The target is a putative bacterial pterin-4-alpha-carbinolamine dehydratase.

Target sequence: MKRLSERAFEKLNNASKALKNNEVLEYLHQLDNWIIAKEGETSQLHKSYKFKNFIEALEFTNRIGAIAEEYNHHPAILTEWGKVEVRWWTHSVGGLHLNDFIMAEKSDGLLR

Starting nanobody, numbered sequentially along the chain: EVQLVESGGGLVQAGGSLRLSCVASGITERAIIMAWYRQPPGNERDWVATIFEDDTKAADSVKGRFTVSRDNAKNTLYLQMNSLEPEDTATYYCWDQSRRIWGQGTLVTVSS

Every structure and outcome here is computed rather than measured, with each effect derived by comparing predicted interfaces.

## Step 1: Gln97

Binder glutamine 97, in CDR3, goes to leucine. The variant's predicted grip on the target is looser than before. Gln97 lies against the target's strand residues Ile35 and Ile36 and hydrogen-bonds to the Ile36 backbone. Leucine cannot make that bond, which may be why the variant finds no reliable pose. Gln97 stays.

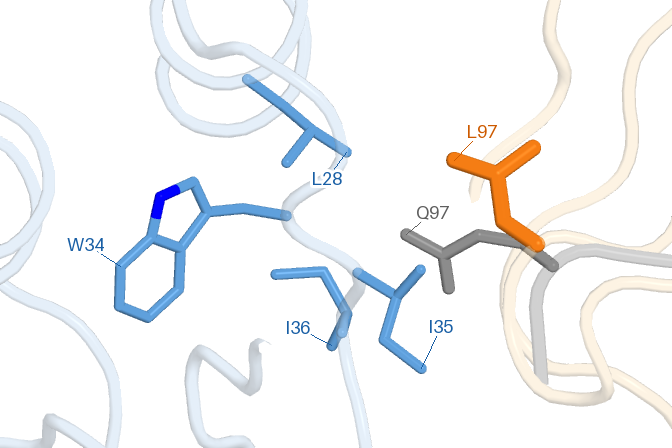
Glutamine 97 to leucine near target Ile35 and Ile36, with the old side chain gray, the new one orange and target residues blue. Dashes in these pictures mark polar contacts in a single prediction; the text counts only contacts that most of the models share.

## Step 2: Ser98

Here is the call for serine 98 to aspartate, also in CDR3: predicted binding is down. Ser98 only grazes target Ile35 and Ile36, so the contacts explain little, and the variant's placement is uncertain. Ser98 stays.

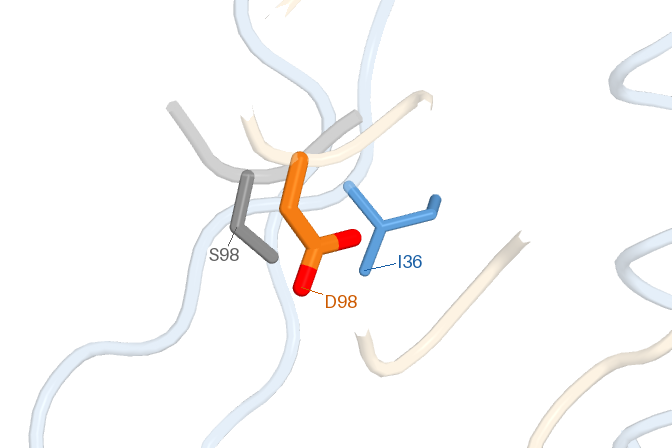
Serine 98 to aspartate near target Ile36.

## Step 3: Arg100

Introducing arginine 100 to serine into CDR3 leaves the predicted affinity about the same. The arginine's contact with target Ile35 and hydrogen bonds to target His46 disappear, while binder Gln97 gains a bond to the target's Trp34 backbone. The arginine's contacts seem dispensable, but with no gain, Arg100 stays.

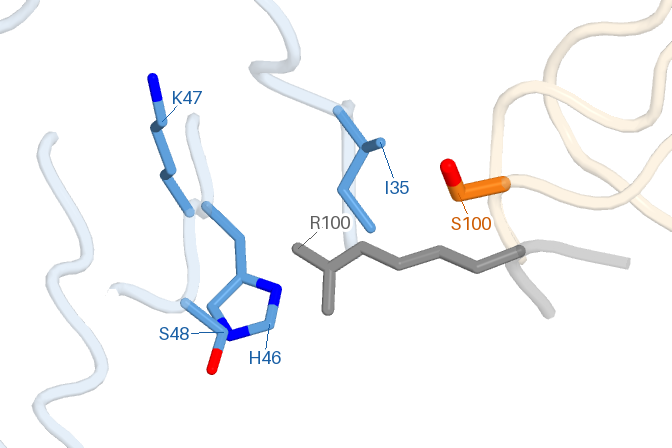
Arginine 100 to serine near target Ile35 and His46.

## Step 4: Gln97 and Ser98

With glutamine 97 to isoleucine and serine 98 to alanine, the modelled grip is looser than before. No dependable pose emerges. As in step 1, a hydrocarbon side chain at 97 cannot hydrogen-bond to the target's backbone, though alanine may share the blame. Neither is kept.

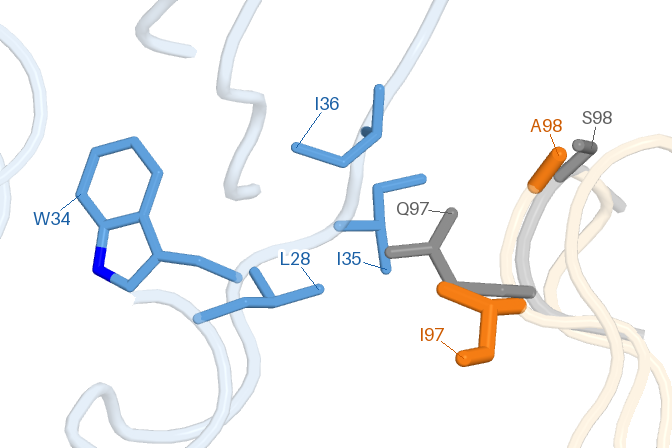
Glutamine 97 to isoleucine and serine 98 to alanine, laid onto the earlier pose near target Ile35 and Ile36.

## Step 5: Ile32 and Gln97

The call for isoleucine 32 to arginine, in CDR1, with glutamine 97 to glutamate: computed binding is down. Ile32 rests against target Lys38, which could repel arginine, and glutamate lacks the amide hydrogens that glutamine can donate. Without a trustworthy pose, both explanations are tentative. The starting nanobody remains the best design so far.

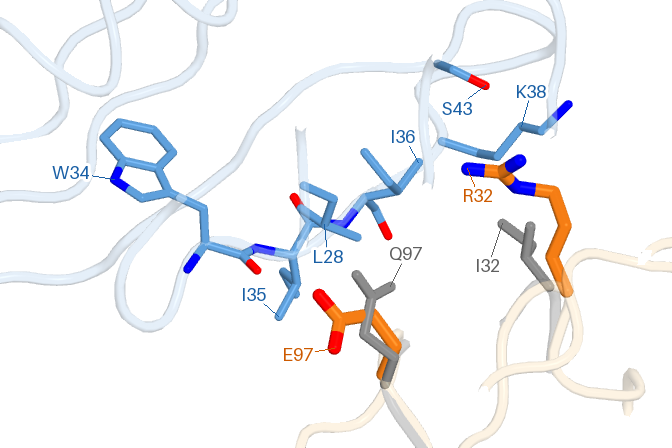
Isoleucine 32 to arginine and glutamine 97 to glutamate, laid onto the earlier pose near target Ile36 and Lys38.

## Step 6: Asp54 and Lys57

Introducing aspartate 54 to glutamate and lysine 57 to leucine into CDR2 raises the predicted affinity. Lys57 lies along the target's helix at Leu25, Glu26 and His29, forming a salt bridge with Glu26. Leucine gives up the bridge but still touches Leu25 and Glu26, and nonpolar packing may be worth more here than an exposed charge pair. Neither residue at 54 makes lasting contact, though a contribution cannot be excluded. Both mutations carry forward.

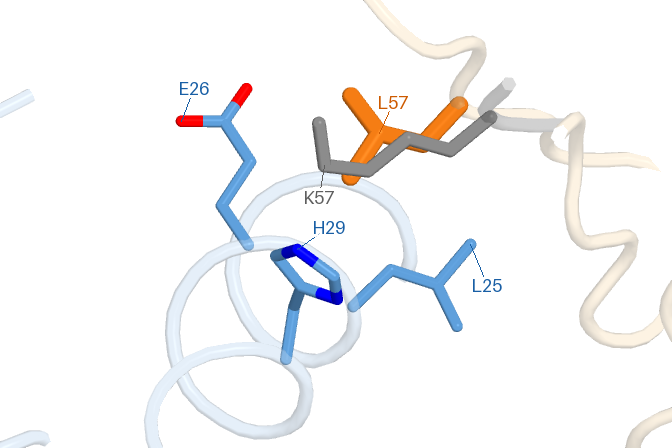
Lysine 57 to leucine near target Leu25, Glu26 and His29.

## Step 7: Phe52 and Asp55

With phenylalanine 52 to tyrosine and aspartate 55 to serine, both in CDR2, the expected grip is tighter than the best design so far. Tyrosine keeps the ring against target Asn21, Val24 and Leu25 and also reaches Ile36, spanning helix and strand. Serine trades aspartate's hydrogen bond to target Asn21 for one to the Asn22 backbone and touches both asparagines. Either mutation could account for the gain, and both carry forward.

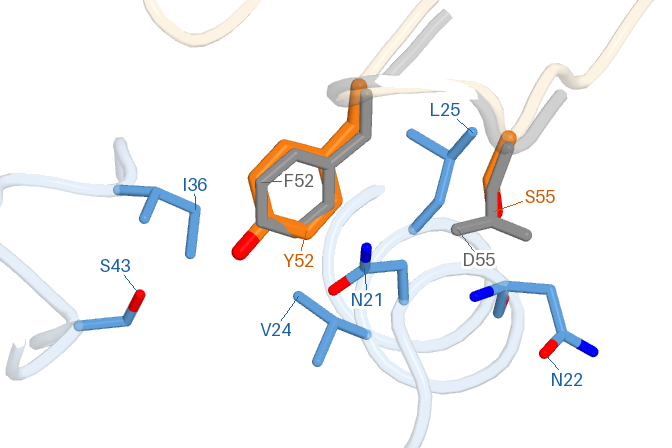
Phenylalanine 52 to tyrosine and aspartate 55 to serine near target Asn21, Asn22, Leu25 and Ile36.

## Step 8: Gln97

The call for glutamine 97 to histidine: predicted binding is down. Histidine keeps the contact with target Ile35 and adds a hydrogen bond to the target's Trp34 backbone, while binder Ile32 leaves target Lys38. These shifts do not clearly explain the drop. Gln97 stays.

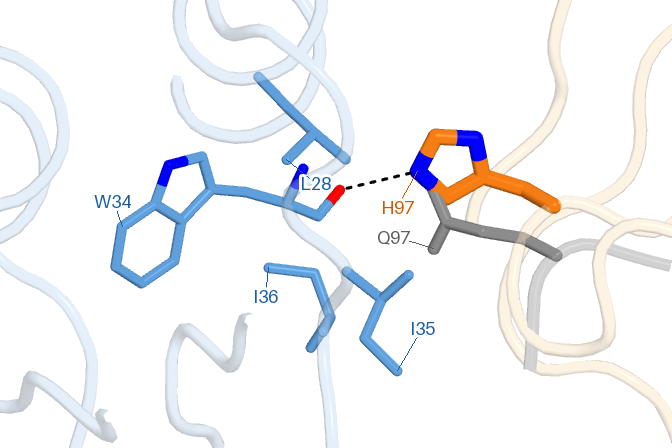
Glutamine 97 to histidine near target Trp34 and Ile35.

## Step 9: Leu57

Introducing leucine 57 to glutamine lowers the modelled affinity. Leucine now covers target Leu25, Glu26 and His29, whereas glutamine touches only Leu25, and binder Ser55 also loses hold of target Asn22. This suggests that nonpolar packing at 57 helps seat CDR2 on the helix. Leu57 stays.

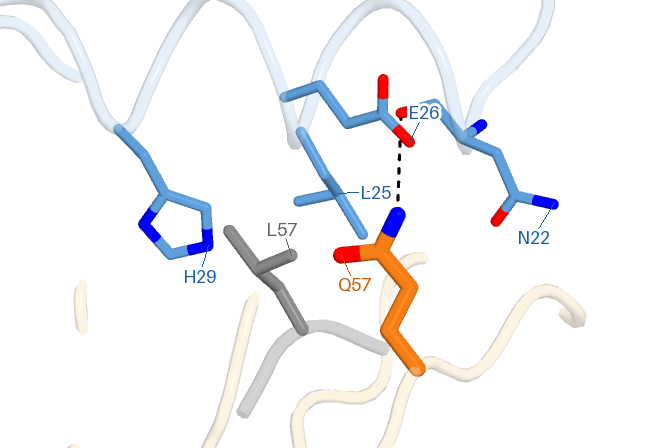
Leucine 57 to glutamine near target Leu25, Glu26 and His29.

## Step 10: Ser55 and Gln97

With serine 55 to alanine and glutamine 97 to histidine, the predicted grip is tighter than before. Alanine loses serine's hydrogen bond but still fits against target Asn21 and Asn22, and binder Glu54 now touches and hydrogen-bonds to Asn21. His97 again bonds to the target's Trp34 backbone.

Histidine alone was unfavorable in step 8, so alanine makes the difference, perhaps by letting CDR2 settle around Asn21. Whether alanine needs histidine is untested. Both carry forward.

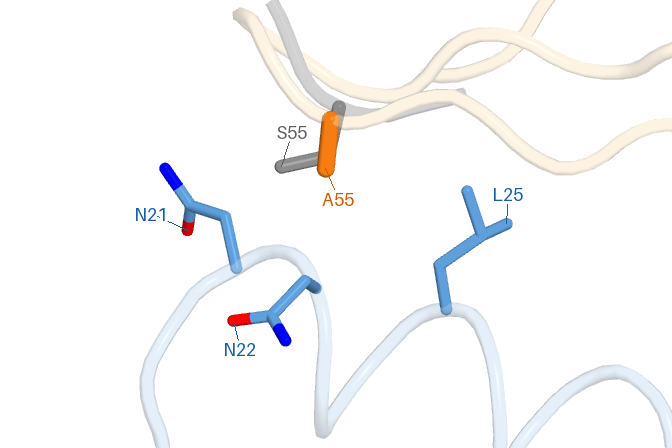
Serine 55 to alanine near target Asn21 and Asn22.

## Step 11: Ile32 and Ile33

The call for isoleucine 32 to valine with isoleucine 33 to arginine, in CDR1: expected binding is sharply down. Both isoleucines now lie against target Ile36. The shorter valine loses steady contact, while arginine reaches target Leu28 and the Trp34 backbone. Binder His97 loses its contacts with target Trp34 and Ile35, so arginine may be displacing it. Neither is kept.

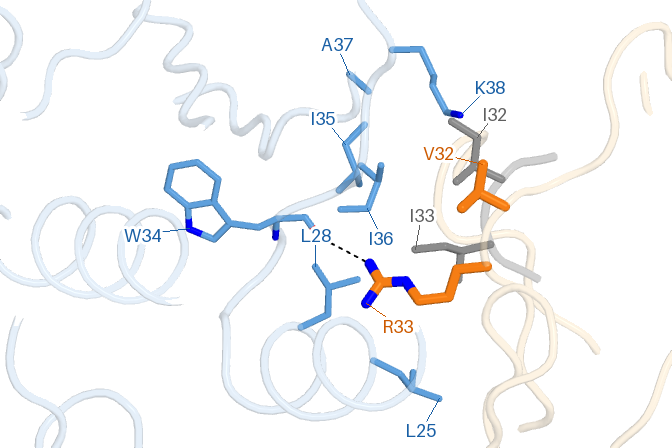
Isoleucine 32 to valine and isoleucine 33 to arginine near target Leu28, Trp34 and Ile36.

## Step 12: Glu53 and Glu54

Introducing glutamate 53 to threonine and glutamate 54 to asparagine into CDR2 greatly lowers the predicted affinity. Both glutamates touch target Asn21, and Glu54 hydrogen-bonds to it. The variant cannot be placed with confidence, so shorter reach and lost charge are only possible causes. Both glutamates stay.

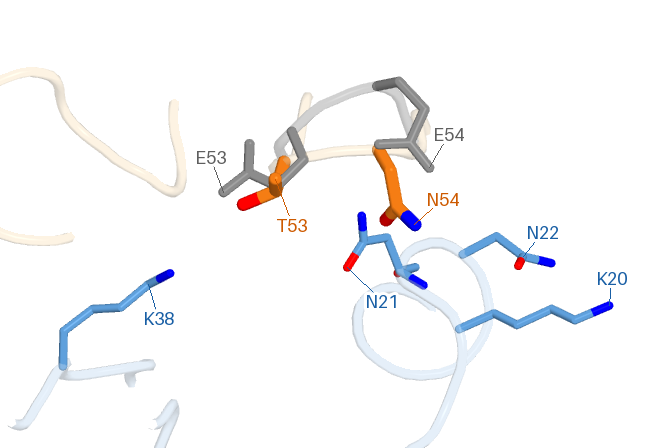
Glutamate 53 to threonine and glutamate 54 to asparagine, laid onto the earlier pose near target Lys20 and Asn21.

## Step 13: Ile32 and Ile33

With isoleucine 32 to lysine and isoleucine 33 to leucine, the computed grip is far looser. Lysine brings a positive charge close to target Lys38, and leucine touches target Leu28 instead of Ile36. Repulsion and lost packing on the strand probably both matter. The isoleucines stay.

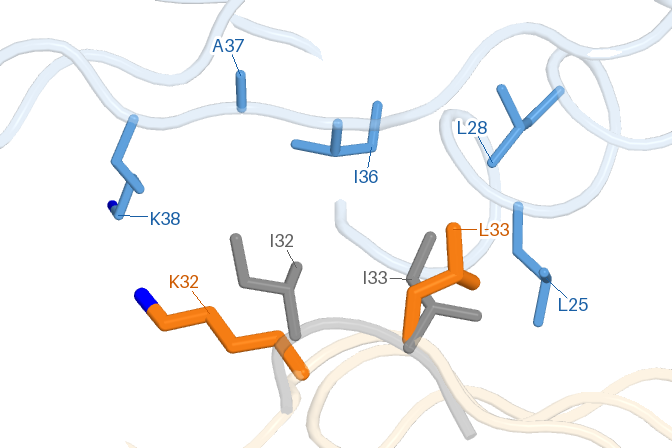
Isoleucine 32 to lysine and isoleucine 33 to leucine near target Leu28, Ile36 and Lys38.

## Step 14: Tyr52 and Leu57

The call for tyrosine 52 to glutamine with leucine 57 to isoleucine: predicted binding is far down. Both original residues touch target Leu25. Glutamine lacks the ring's broad surface, and isoleucine branches nearer the backbone than leucine. Either could spoil the fit, but no reliable pose shows how. Neither is kept.

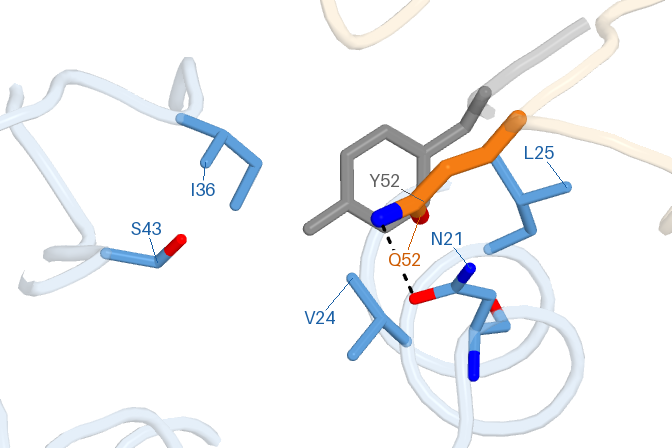
Tyrosine 52 to glutamine near target Val24, Leu25 and Ile36.

## Step 15: Ile32 and Tyr52

Introducing isoleucine 32 to leucine and tyrosine 52 to isoleucine lowers the expected affinity. Ile52 still meets target Asn21, Val24 and Leu25 but misses Ile36, and Leu32 shifts from target Ile36 and Ala37 to Lys38. Binder Glu53 and Glu54 both release target Asn21. New contacts farther along the helix apparently do not compensate, and neither mutation is kept.

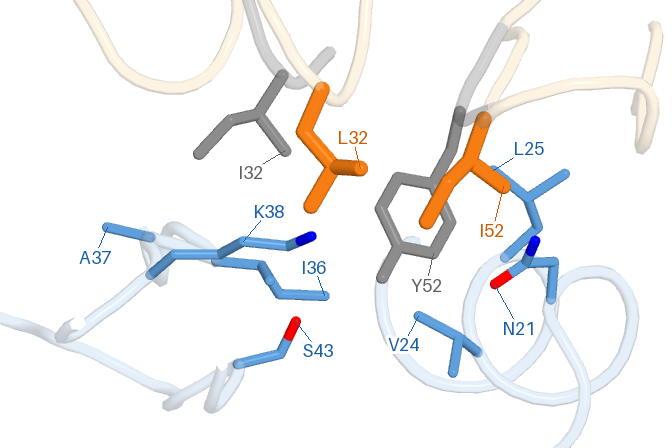
Isoleucine 32 to leucine and tyrosine 52 to isoleucine near target Leu25, Ile36 and Lys38.

## Step 16: Ile33 and Tyr52

With isoleucine 33 to leucine and tyrosine 52 to threonine, the modelled grip is much looser. The pose is uncertain, but both original residues touch target Ile36, and threonine is probably too small to cover target Val24 and Leu25 as the ring does. Ile33 and Tyr52 stay.

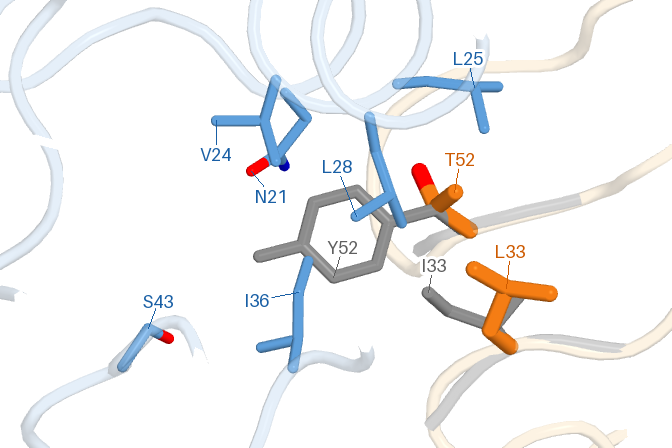
Isoleucine 33 to leucine and tyrosine 52 to threonine, laid onto the earlier pose near target Val24, Leu25 and Ile36.

## Step 17: Tyr52 and Leu57

The call for tyrosine 52 to serine with leucine 57 to tyrosine: computed binding is steeply down. No convincing pose results. Serine likely leaves the target's nonpolar patch uncovered, and a ring at 57 evidently does not make up for it. The best design so far is unchanged.

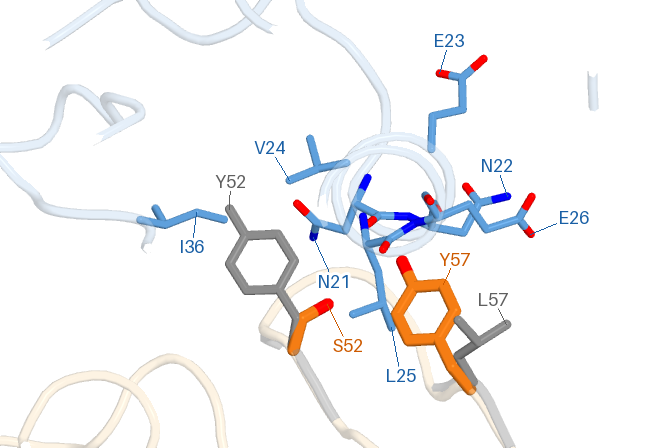
Tyrosine 52 to serine and leucine 57 to tyrosine, laid onto the earlier pose near target Val24, Leu25 and Glu26.

## Step 18: Ser98

Introducing serine 98 to glutamate raises the predicted affinity. Where serine only brushes the target's strand, glutamate lies against Ile35. Its extra methylene may provide packing that aspartate could not in step 2, although the rest of the binder has also changed since then. Glu98 carries forward.

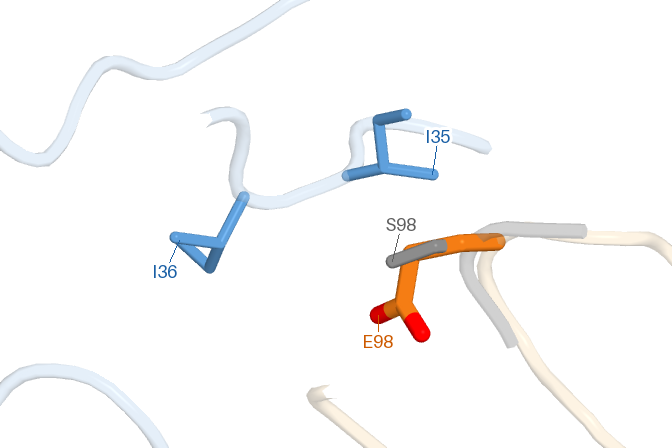
Serine 98 to glutamate near target Ile35 and Ile36.

## Step 19: Glu54 and Glu98

With glutamate 54 to isoleucine and glutamate 98 to phenylalanine, the expected grip is far looser. Isoleucine cannot hydrogen-bond to target Asn21, and phenylalanine may fit poorly beside target Ile35. The variant has no dependable pose, and the two effects cannot be separated. Both glutamates stay.

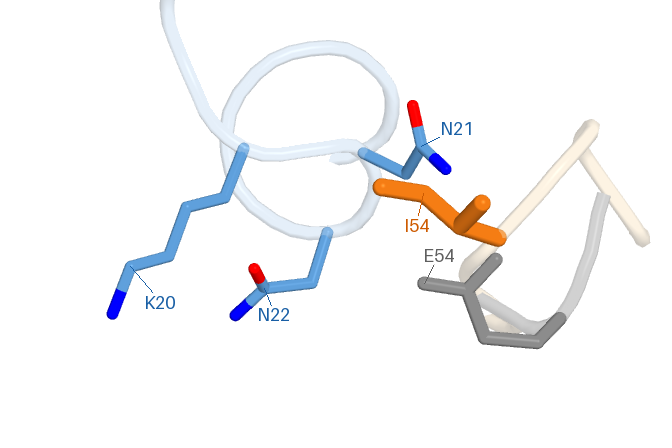
Glutamate 54 to isoleucine, laid onto the earlier pose near target Asn21.

## What the target wants

The best design overall comes from step 18 and carries Tyr52, Glu54, Ala55, Leu57, His97 and Glu98. It has a confidently modelled interface and is predicted to bind far better than the starting nanobody.

Final sequence: EVQLVESGGGLVQAGGSLRLSCVASGITERAIIMAWYRQPPGNERDWVATIYEEATLAADSVKGRFTVSRDNAKNTLYLQMNSLEPEDTATYYCWDHERRIWGQGTLVTVSS

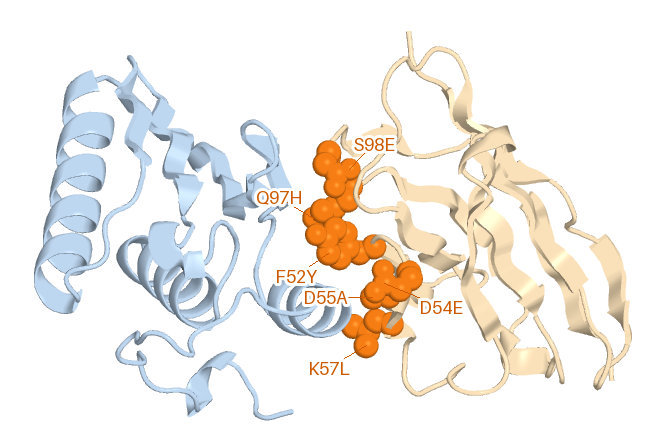
The final complex, with the target pale blue, the binder pale orange and side chains that differ from the start as orange spheres.

On the target's helix, the predictions favor an aromatic ring at binder position 52 over Val24 and Leu25, and leucine at 57 along Leu25, Glu26 and His29. Around target Asn21, they favor glutamates at 53 and 54 and a small alanine at 55.

On the target's strand, they favor isoleucines at binder positions 32 and 33 against Ile36, and glutamate at 98 against Ile35. Position 97 appears to need a side chain that can donate a hydrogen bond to the target's backbone, with histidine favored only in company with Ala55. The binder's Arg100 seems to matter little.

The predictions argue against positive charge at binder position 32 near target Lys38, small or polar replacements for the ring at 52, glutamine at 57 and purely nonpolar side chains at 97. Many of these preferences rest on paired mutations, so they are less certain for each position alone.